# Reshaping a minibinder for the arginine repressor

We begin with a helical minibinder of 94 residues that lays its first helix against a bacterial arginine repressor. Every structure and every effect on binding we discuss is inferred by computation, and none is observed in an experiment.

Here is the target: MADLDDTRARRALIVELVRTRHIATQGDLRDLLRARGHDVTQATLSRDLAKLGARRVALPGGGTAYEVDGFTARTGEPAQLAAMAPLVLGIREGAAIVVIHTRPGAAQAVAALLDQVRLDSIIGSIAGDDTIFVVPERRVTPLALTRTLRRLLRLESA

And here is our starting binder: NFLKDLSREQVKIFAKAYINYIIDQILNIRLQTEDDEIKEMADELFKIIDKLSELVEKLDDANEEEVEELKEKIMARYEELRSAFKAAKAKLNQ

The two are predicted to dock like this:
Amino acid sequence: MADLDDTRARRALIVELVRTRHIATQGDLRDLLRARGHDVTQATLSRDLAKLGARRVALPGGGTAYEVDGFTARTGEPAQLAAMAPLVLGIREGAAIVVIHTRPGAAQAVAALLDQVRLDSIIGSIAGDDTIFVVPERRVTPLALTRTLRRLLRLESA
Amino acid sequence: NFLKDLSREQVKIFAKAYINYIIDQILNIRLQTEDDEIKEMADELFKIIDKLSELVEKLDDANEEEVEELKEKIMARYEELRSAFKAAKAKLNQ
């Protein structure tokens, strides 16, 4: 007999915590929720995470974290990346990598959103202040990846 | 500044993405060193993250005039976070 408003508030807080803090375990998340006034059982938290579509994912550089996709389609977040198109100045392929140029200061945020799309065609990326180097998977050419990135950022007509 | 060109939803997406980036970078820094000074820098970064997160939450209920004021405050906290992170990284190189 859960309060509907309390359940909604708790799930919104889970989304915020997972997206703003590095949370590797349900125990850590439960402790954070308890500190914010939501004393939940393991079963309740597990149900909440399932309802939100939360998954444990591998991080670049090792380790894991929860990722939540609760307010958009489960197949990834290309809409969030596309929303950052005004910050992208250009995308060009090189011999081995693809380079994304952004407004100064925006590269890290754009690269983080790109990572959340979870493209199989990307091994990884590095972001400076205004530049992102993106490494294609072995079977993907830099040109093919450039076309994919332009499409995701809606910088070309399809 | 570039946040002025973004809608409130775009500002939210940007700020949350940057926070997630910094959180991931804090883990990476801690894996490279056990220095107490770096631990204190991480705690200060989380304080700025909490301030920035609070401002971002206020966007949901803000009217249009308040949104423009929040963009200025969000930009200031974003720059503070970026500057603090650069300082932390510079100490790793010393």

On that first helix, binder residues I13, F14 and A17 cover a largely hydrophobic patch that includes the target's M84, L87, A106, A109 and L113. Binder Q10 hydrogen-bonds to the backbone of target A83, while binder Y18 and Y21 lean on target Q108. At one edge, the binder's loop residues F2 and L6 meet target L87. From the binder's third helix, Y78 hydrogen-bonds to the backbone of target G105, and R82 forms a salt bridge with target D129.

We compare each variant with the baseline, meaning the best design so far.

## 1. F14I

We first try F14I, and predicted affinity is lower. The phenylalanine touches target M84, L87, A106 and A109. Isoleucine trades A106 for V110, and binder Q10, I13 and Y21 lose contacts too, although a hydrogen bond to target Q116 appears. Being hydrophobic is apparently not enough here: the flat ring probably fits better than a branched chain. We keep F14.

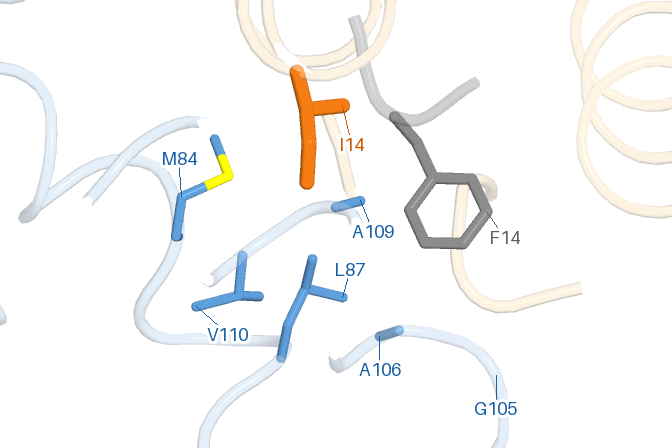
Binder F14I beside target M84, L87, A106, A109 and V110, with the old side chain gray, the new one orange and target residues blue. The close-ups each come from a single predicted structure, whose polar contacts are dashed; only those that persist from model to model count as bonds in the text.

## 2. K16R

With K16R, predicted affinity is higher. The lysine has no lasting partner on the target, whereas arginine reaches target T20 as the binder repositions. Its broad guanidinium group may offer more surface to rest against. This variant becomes the baseline.

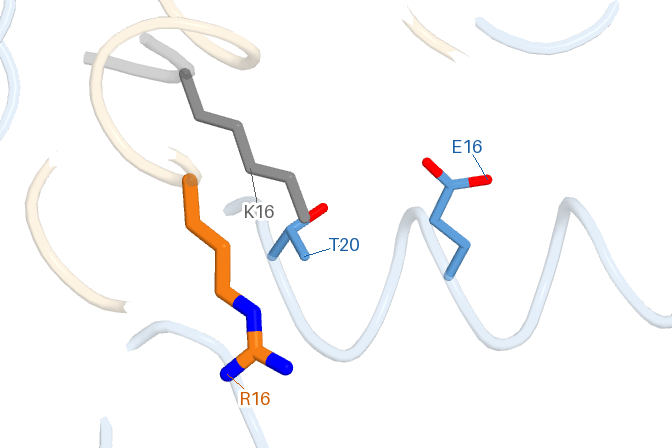
Binder K16R with target E16 and T20.

## 3. D5E, S7N and Y21R

Together, D5E, S7N and Y21R give higher predicted affinity. Binder D5 only grazes target R103, but the longer glutamate forms a salt bridge with it. Binder position 7 stays out of contact. R21 keeps the tyrosine's contact with target Q108, adds a hydrogen bond to it, touches target A112 and pairs with target D115. In the adjusted pose, binder Q25 also hydrogen-bonds to Q108.

Complementary charges are a tempting explanation, but we cannot credit any single replacement. All three go forward.

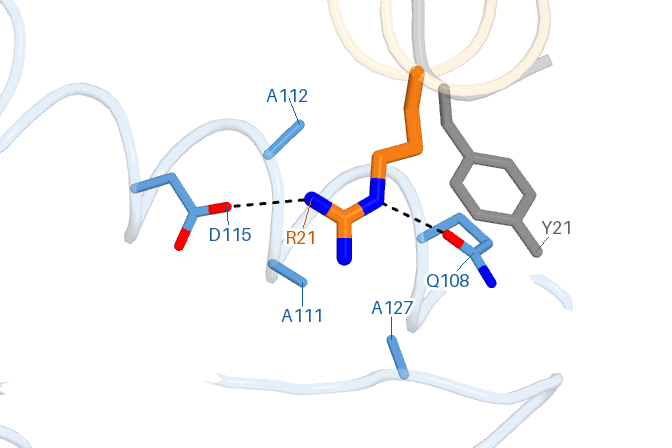
Binder Y21R near target Q108, A112 and D115, with the old binder laid onto the new pose.

## 4. Q32A

Q32A leaves predicted affinity essentially unchanged. Although the binder moves, neither glutamine nor alanine holds a contact with the target, so there seems little to gain or lose. The baseline keeps Q32.

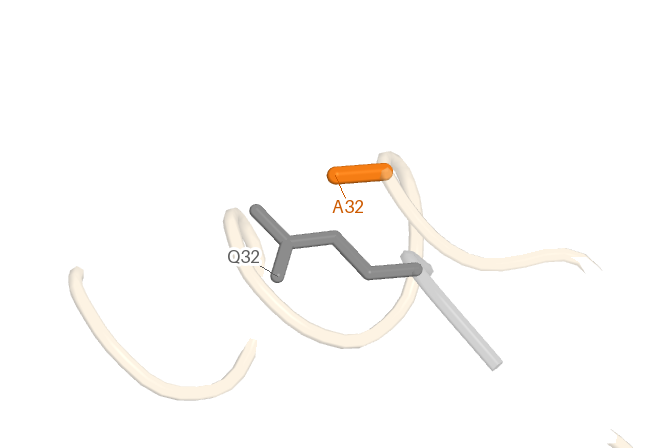
Binder Q32A, with no target residue near enough to draw.

## 5. Y18T

Next comes Y18T, for which predicted affinity is lower. The tyrosine lies against target Q108, while threonine merely brushes target A109. The short side chain probably cannot span the gap, and its branching near the backbone is also less suited to a helix. Y18 stays.

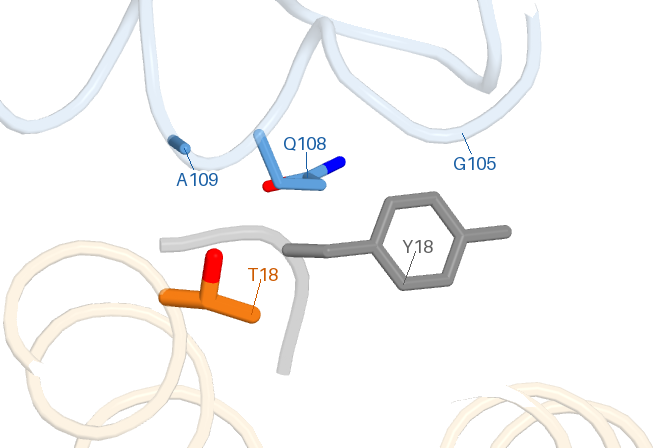
Binder Y18T with target G105, Q108 and A109.

## 6. Y18T and Q32A

Combining Y18T with Q32A also gives lower predicted affinity. Again, binder position 18 exchanges its contact with target Q108 for a faint one with A109, and position 32 engages nothing. Having seen each replacement alone, we can reasonably attribute the loss to Y18T. Neither is retained.

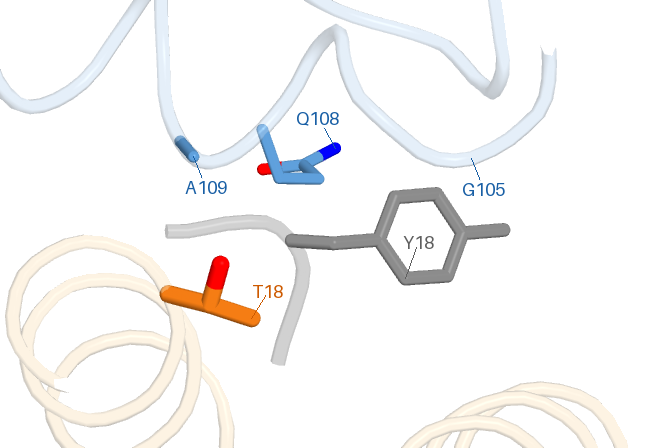
Binder Y18T in the paired variant, beside target G105, Q108 and A109.

## 7. F14V and F46N

When we make F14V and F46N, predicted affinity comes out lower. Valine keeps target M84 but loses L87, A106 and A109. On the binder's second helix, F46 has no regular target partner, whereas N46 hydrogen-bonds to target R36 and the backbone of A35 in an altered pose. The uncovered hydrophobic patch may outweigh those bonds, consistent with F14I, though the two replacements are not separated. The baseline stands.

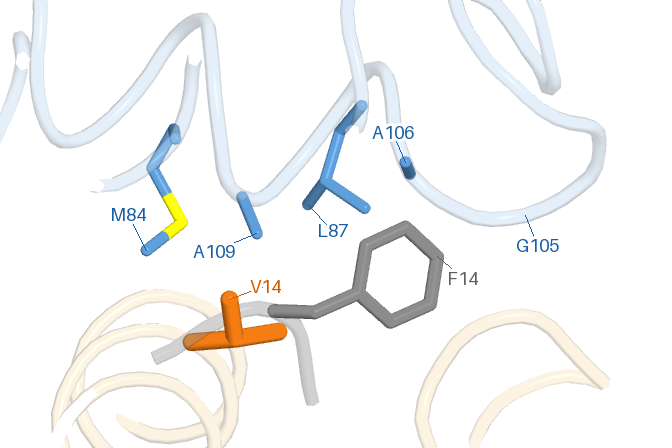
Binder F14V among target M84, L87, A106 and A109.

## 8. Q10Y and N20I

For Q10Y with N20I, predicted affinity is far lower. Y10 rests against target A83 and M84 but lacks glutamine's hydrogen bond to the A83 backbone. Binder N20 hardly reaches target Q116, while I20 meets target F71. The binder also moves, and its L6 leaves target L87. New nonpolar contacts may be poor compensation for a bond that helps position the helix. We take neither replacement.

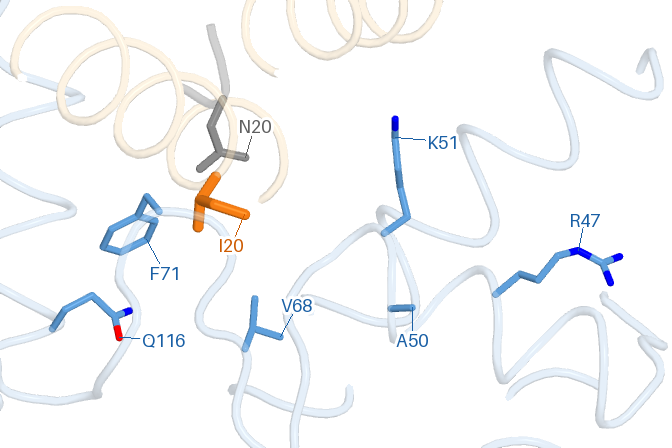
Binder N20I with target residues including K51, F71 and Q116.

## 9. L6N and L31K

The pair L6N and L31K yields much lower predicted affinity. Binder L6 sits against target L87, but the polar asparagine only skims P86. K31 gains a salt bridge to target D28 where leucine had no stable contact. Meanwhile, binder F2 loses target A106, and binder Q10 loses target M84. A loosened hydrophobic edge is a plausible cause, though L31K could contribute. Both leucines remain.

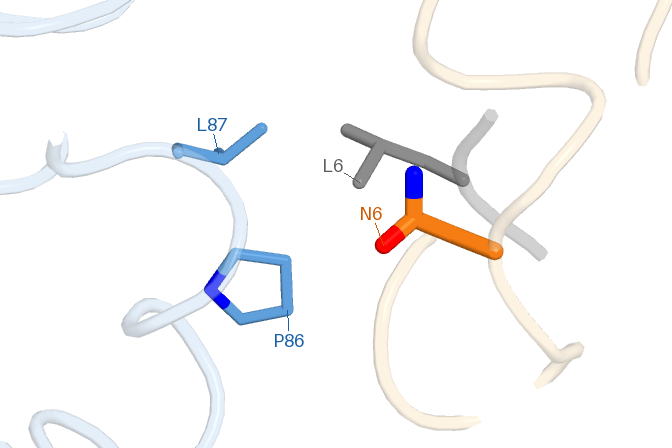
Binder L6N next to target P86 and L87.

## 10. F14Y, Y18M and Q25T

Now we take F14Y, Y18M and Q25T, and predicted affinity is far lower. Y14 hydrogen-bonds to the backbone of target G105 and keeps A109, but gives up M84, L87 and A106. M18 preserves contact with target Q108 and adds A109, while T25 loses the hydrogen bond to Q108. Binder Y78 also loses its bond to target G105.

Perhaps the added hydroxyl draws the ring off its hydrophobic seat, but with three replacements that remains a guess. We set them aside.

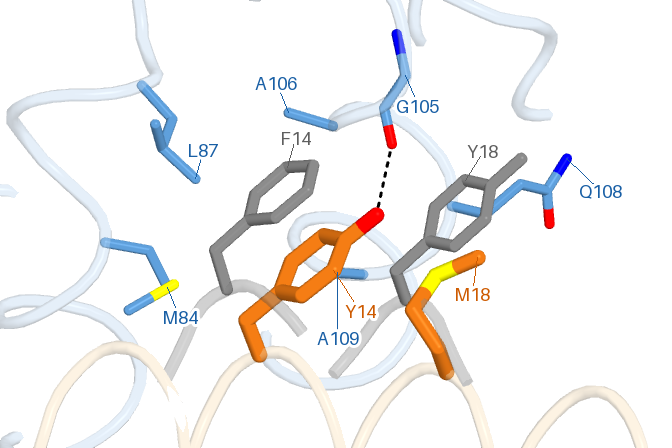
Binder F14Y and Y18M with target M84, L87, G105, A106, Q108 and A109.

## 11. F2M and Y78H

F2M and Y78H bring higher predicted affinity. Methionine keeps the phenylalanine's contacts with target L87 and R103, though not A106. Histidine preserves the hydrogen bond to the backbone of target G105 and also nestles against that residue. As the binder resettles, its L6 regains target P86, its Q10 loses target M84, and its E5 loses the salt bridge to target R103.

A smaller ring may sit more snugly beside glycine, but these mixed changes do not clearly explain the gain. Both replacements join the baseline.

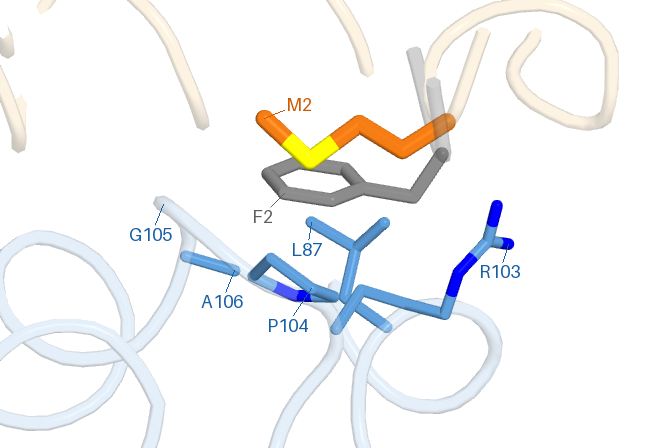
Binder F2M near target L87, R103 and A106, with the old binder superimposed on the new pose.

## 12. L6R

With L6R alone, predicted affinity is much lower. Leucine contacts target P86 and L87. Arginine keeps only P86 and brings its positive charge close to target R103. Repulsion probably compounds the lost hydrophobic contact, and we recall that the L6N variant also lost L87. We stay with leucine.

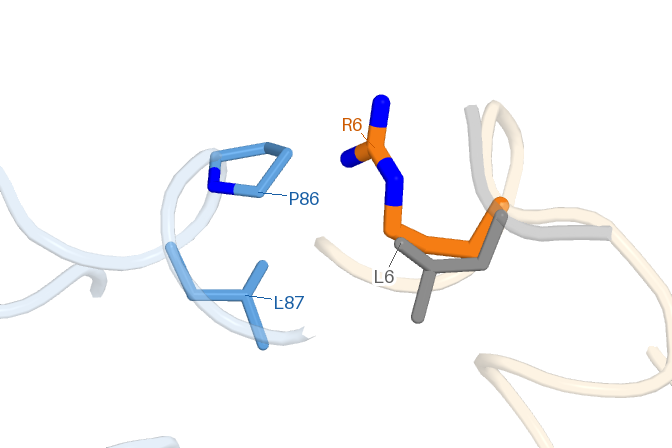
Binder L6R beside target P86 and L87, with the old binder overlaid on the new pose.

## 13. R21A

After R21A, predicted affinity is about the same. Alanine still touches target Q108, but the hydrogen bond to it disappears, along with the contacts to A111 and A112 and the salt bridge to D115. The contacts do not explain this tolerance. It does caution us against crediting the earlier gain to that salt bridge. The baseline retains R21.

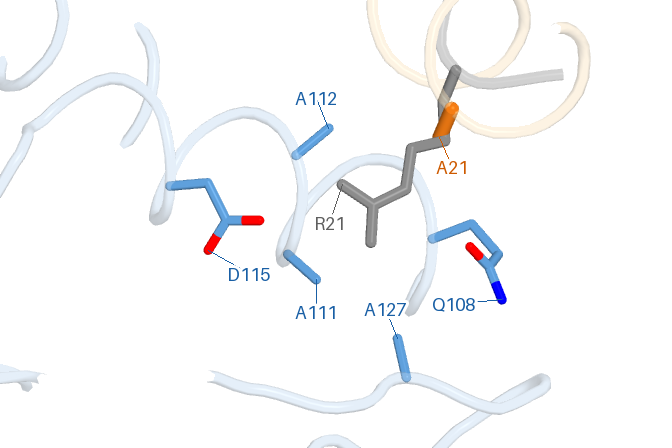
Binder R21A with target Q108, A111, A112 and D115.

## 14. A17V, N20H and R82Y

A17V, N20H and R82Y send predicted affinity far lower. Valine touches the same target residues as alanine, A109 and L113. Binder position 20 swaps a glancing contact with target K51 for one with D69. Y82 hydrogen-bonds to target D129 and rests against it, but arginine's salt bridge and its contact with target G105 are gone. Lost charge pairing or crowding at binder position 17 could be responsible, and we cannot tell which. None goes forward.

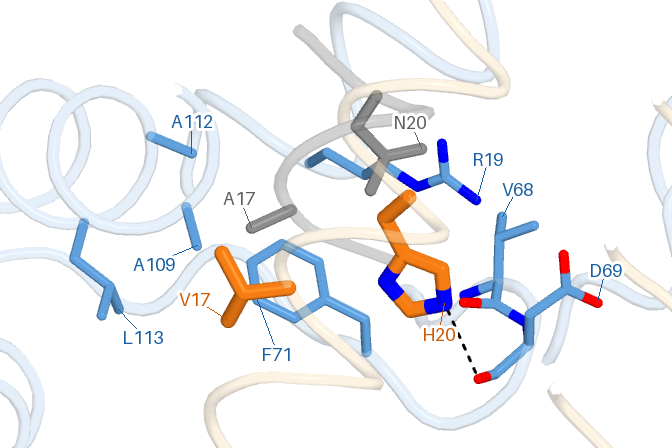
Binder A17V and N20H with target residues including D69, A109 and L113.

## 15. I13A and F14V

Making I13A and F14V leaves predicted affinity far lower. In the baseline, I13 meets target Q80, M84 and L113, and F14 covers the adjoining patch. The variant cannot be placed reliably on the target, so we have no new contacts to interpret. Shrinking both side chains presumably removes too much of the hydrophobic center. We keep the originals.

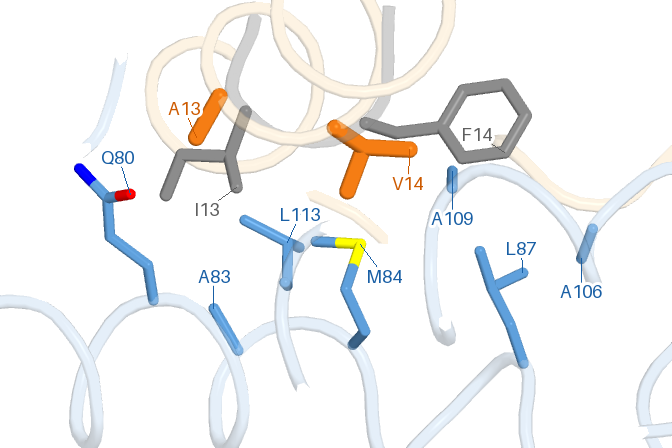
Binder I13A and F14V laid onto the earlier design's pose, near target Q80, M84, L87 and L113.

## 16. E5Q and E57A

With E5Q and E57A, predicted affinity holds roughly level. E5 makes only fleeting contact with target P86, while glutamine lies against it and hydrogen-bonds to its backbone. Binder position 57 is out of contact either way. The new bond may simply replace one with water. The baseline is unchanged.

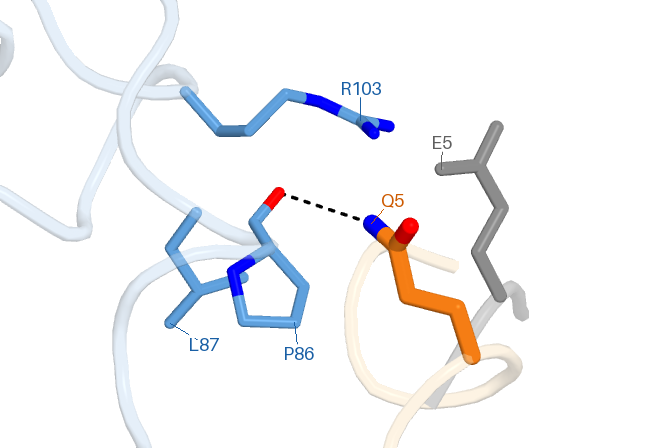
Binder E5Q with target P86, L87 and R103.

## What this target wants

Our best design is variant 11, which carries F2M, D5E, S7N, K16R, Y21R and Y78H. Its predicted affinity is far higher than the starting design's, and its interface is modelled with confidence.

Its sequence is: NMLKELNREQVKIFARAYINRIIDQILNIRLQTEDDEIKEMADELFKIIDKLSELVEKLDDANEEEVEELKEKIMARHEELRSAFKAAKAKLNQ

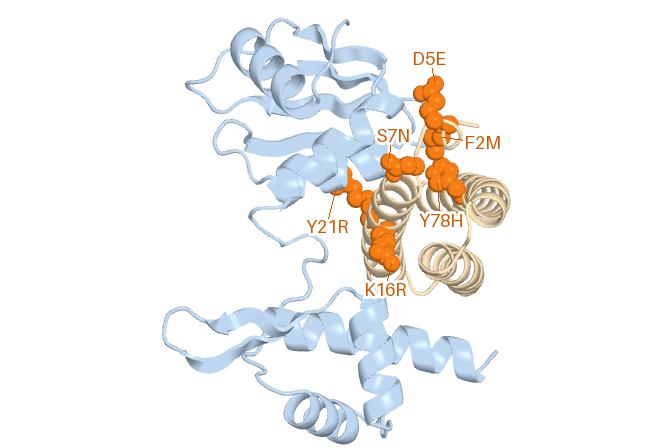
The final complex, with the target pale blue, the binder pale orange and side chains that differ from the start as orange spheres.

The predictions favor a closely fitted hydrophobic center over the target's M84, L87, A106, A109 and L113. On the binder, that means phenylalanine at 14, flanked by I13 and a small A17, with leucine at 6 covering target P86 and L87 and a large side chain such as Y18 reaching target Q108. Single replacements support positions 6, 14 and 18, as well as arginine over lysine at 16.

Around that center, the favored design has Q10 and H78 bonding to the target backbone at A83 and G105, M2 against target L87, and R82 paired with target D129. These preferences, like those at 13 and 17, rest on combined replacements and are less certain. Binder positions 5, 21, 32 and 57 tolerate the alternatives tried against the later baselines.

The predictions argue against shrinking the binder's central side chains, putting a polar residue at position 6, especially a positive one near target R103, and trading central hydrophobic contacts for extra polar bonds at the rim.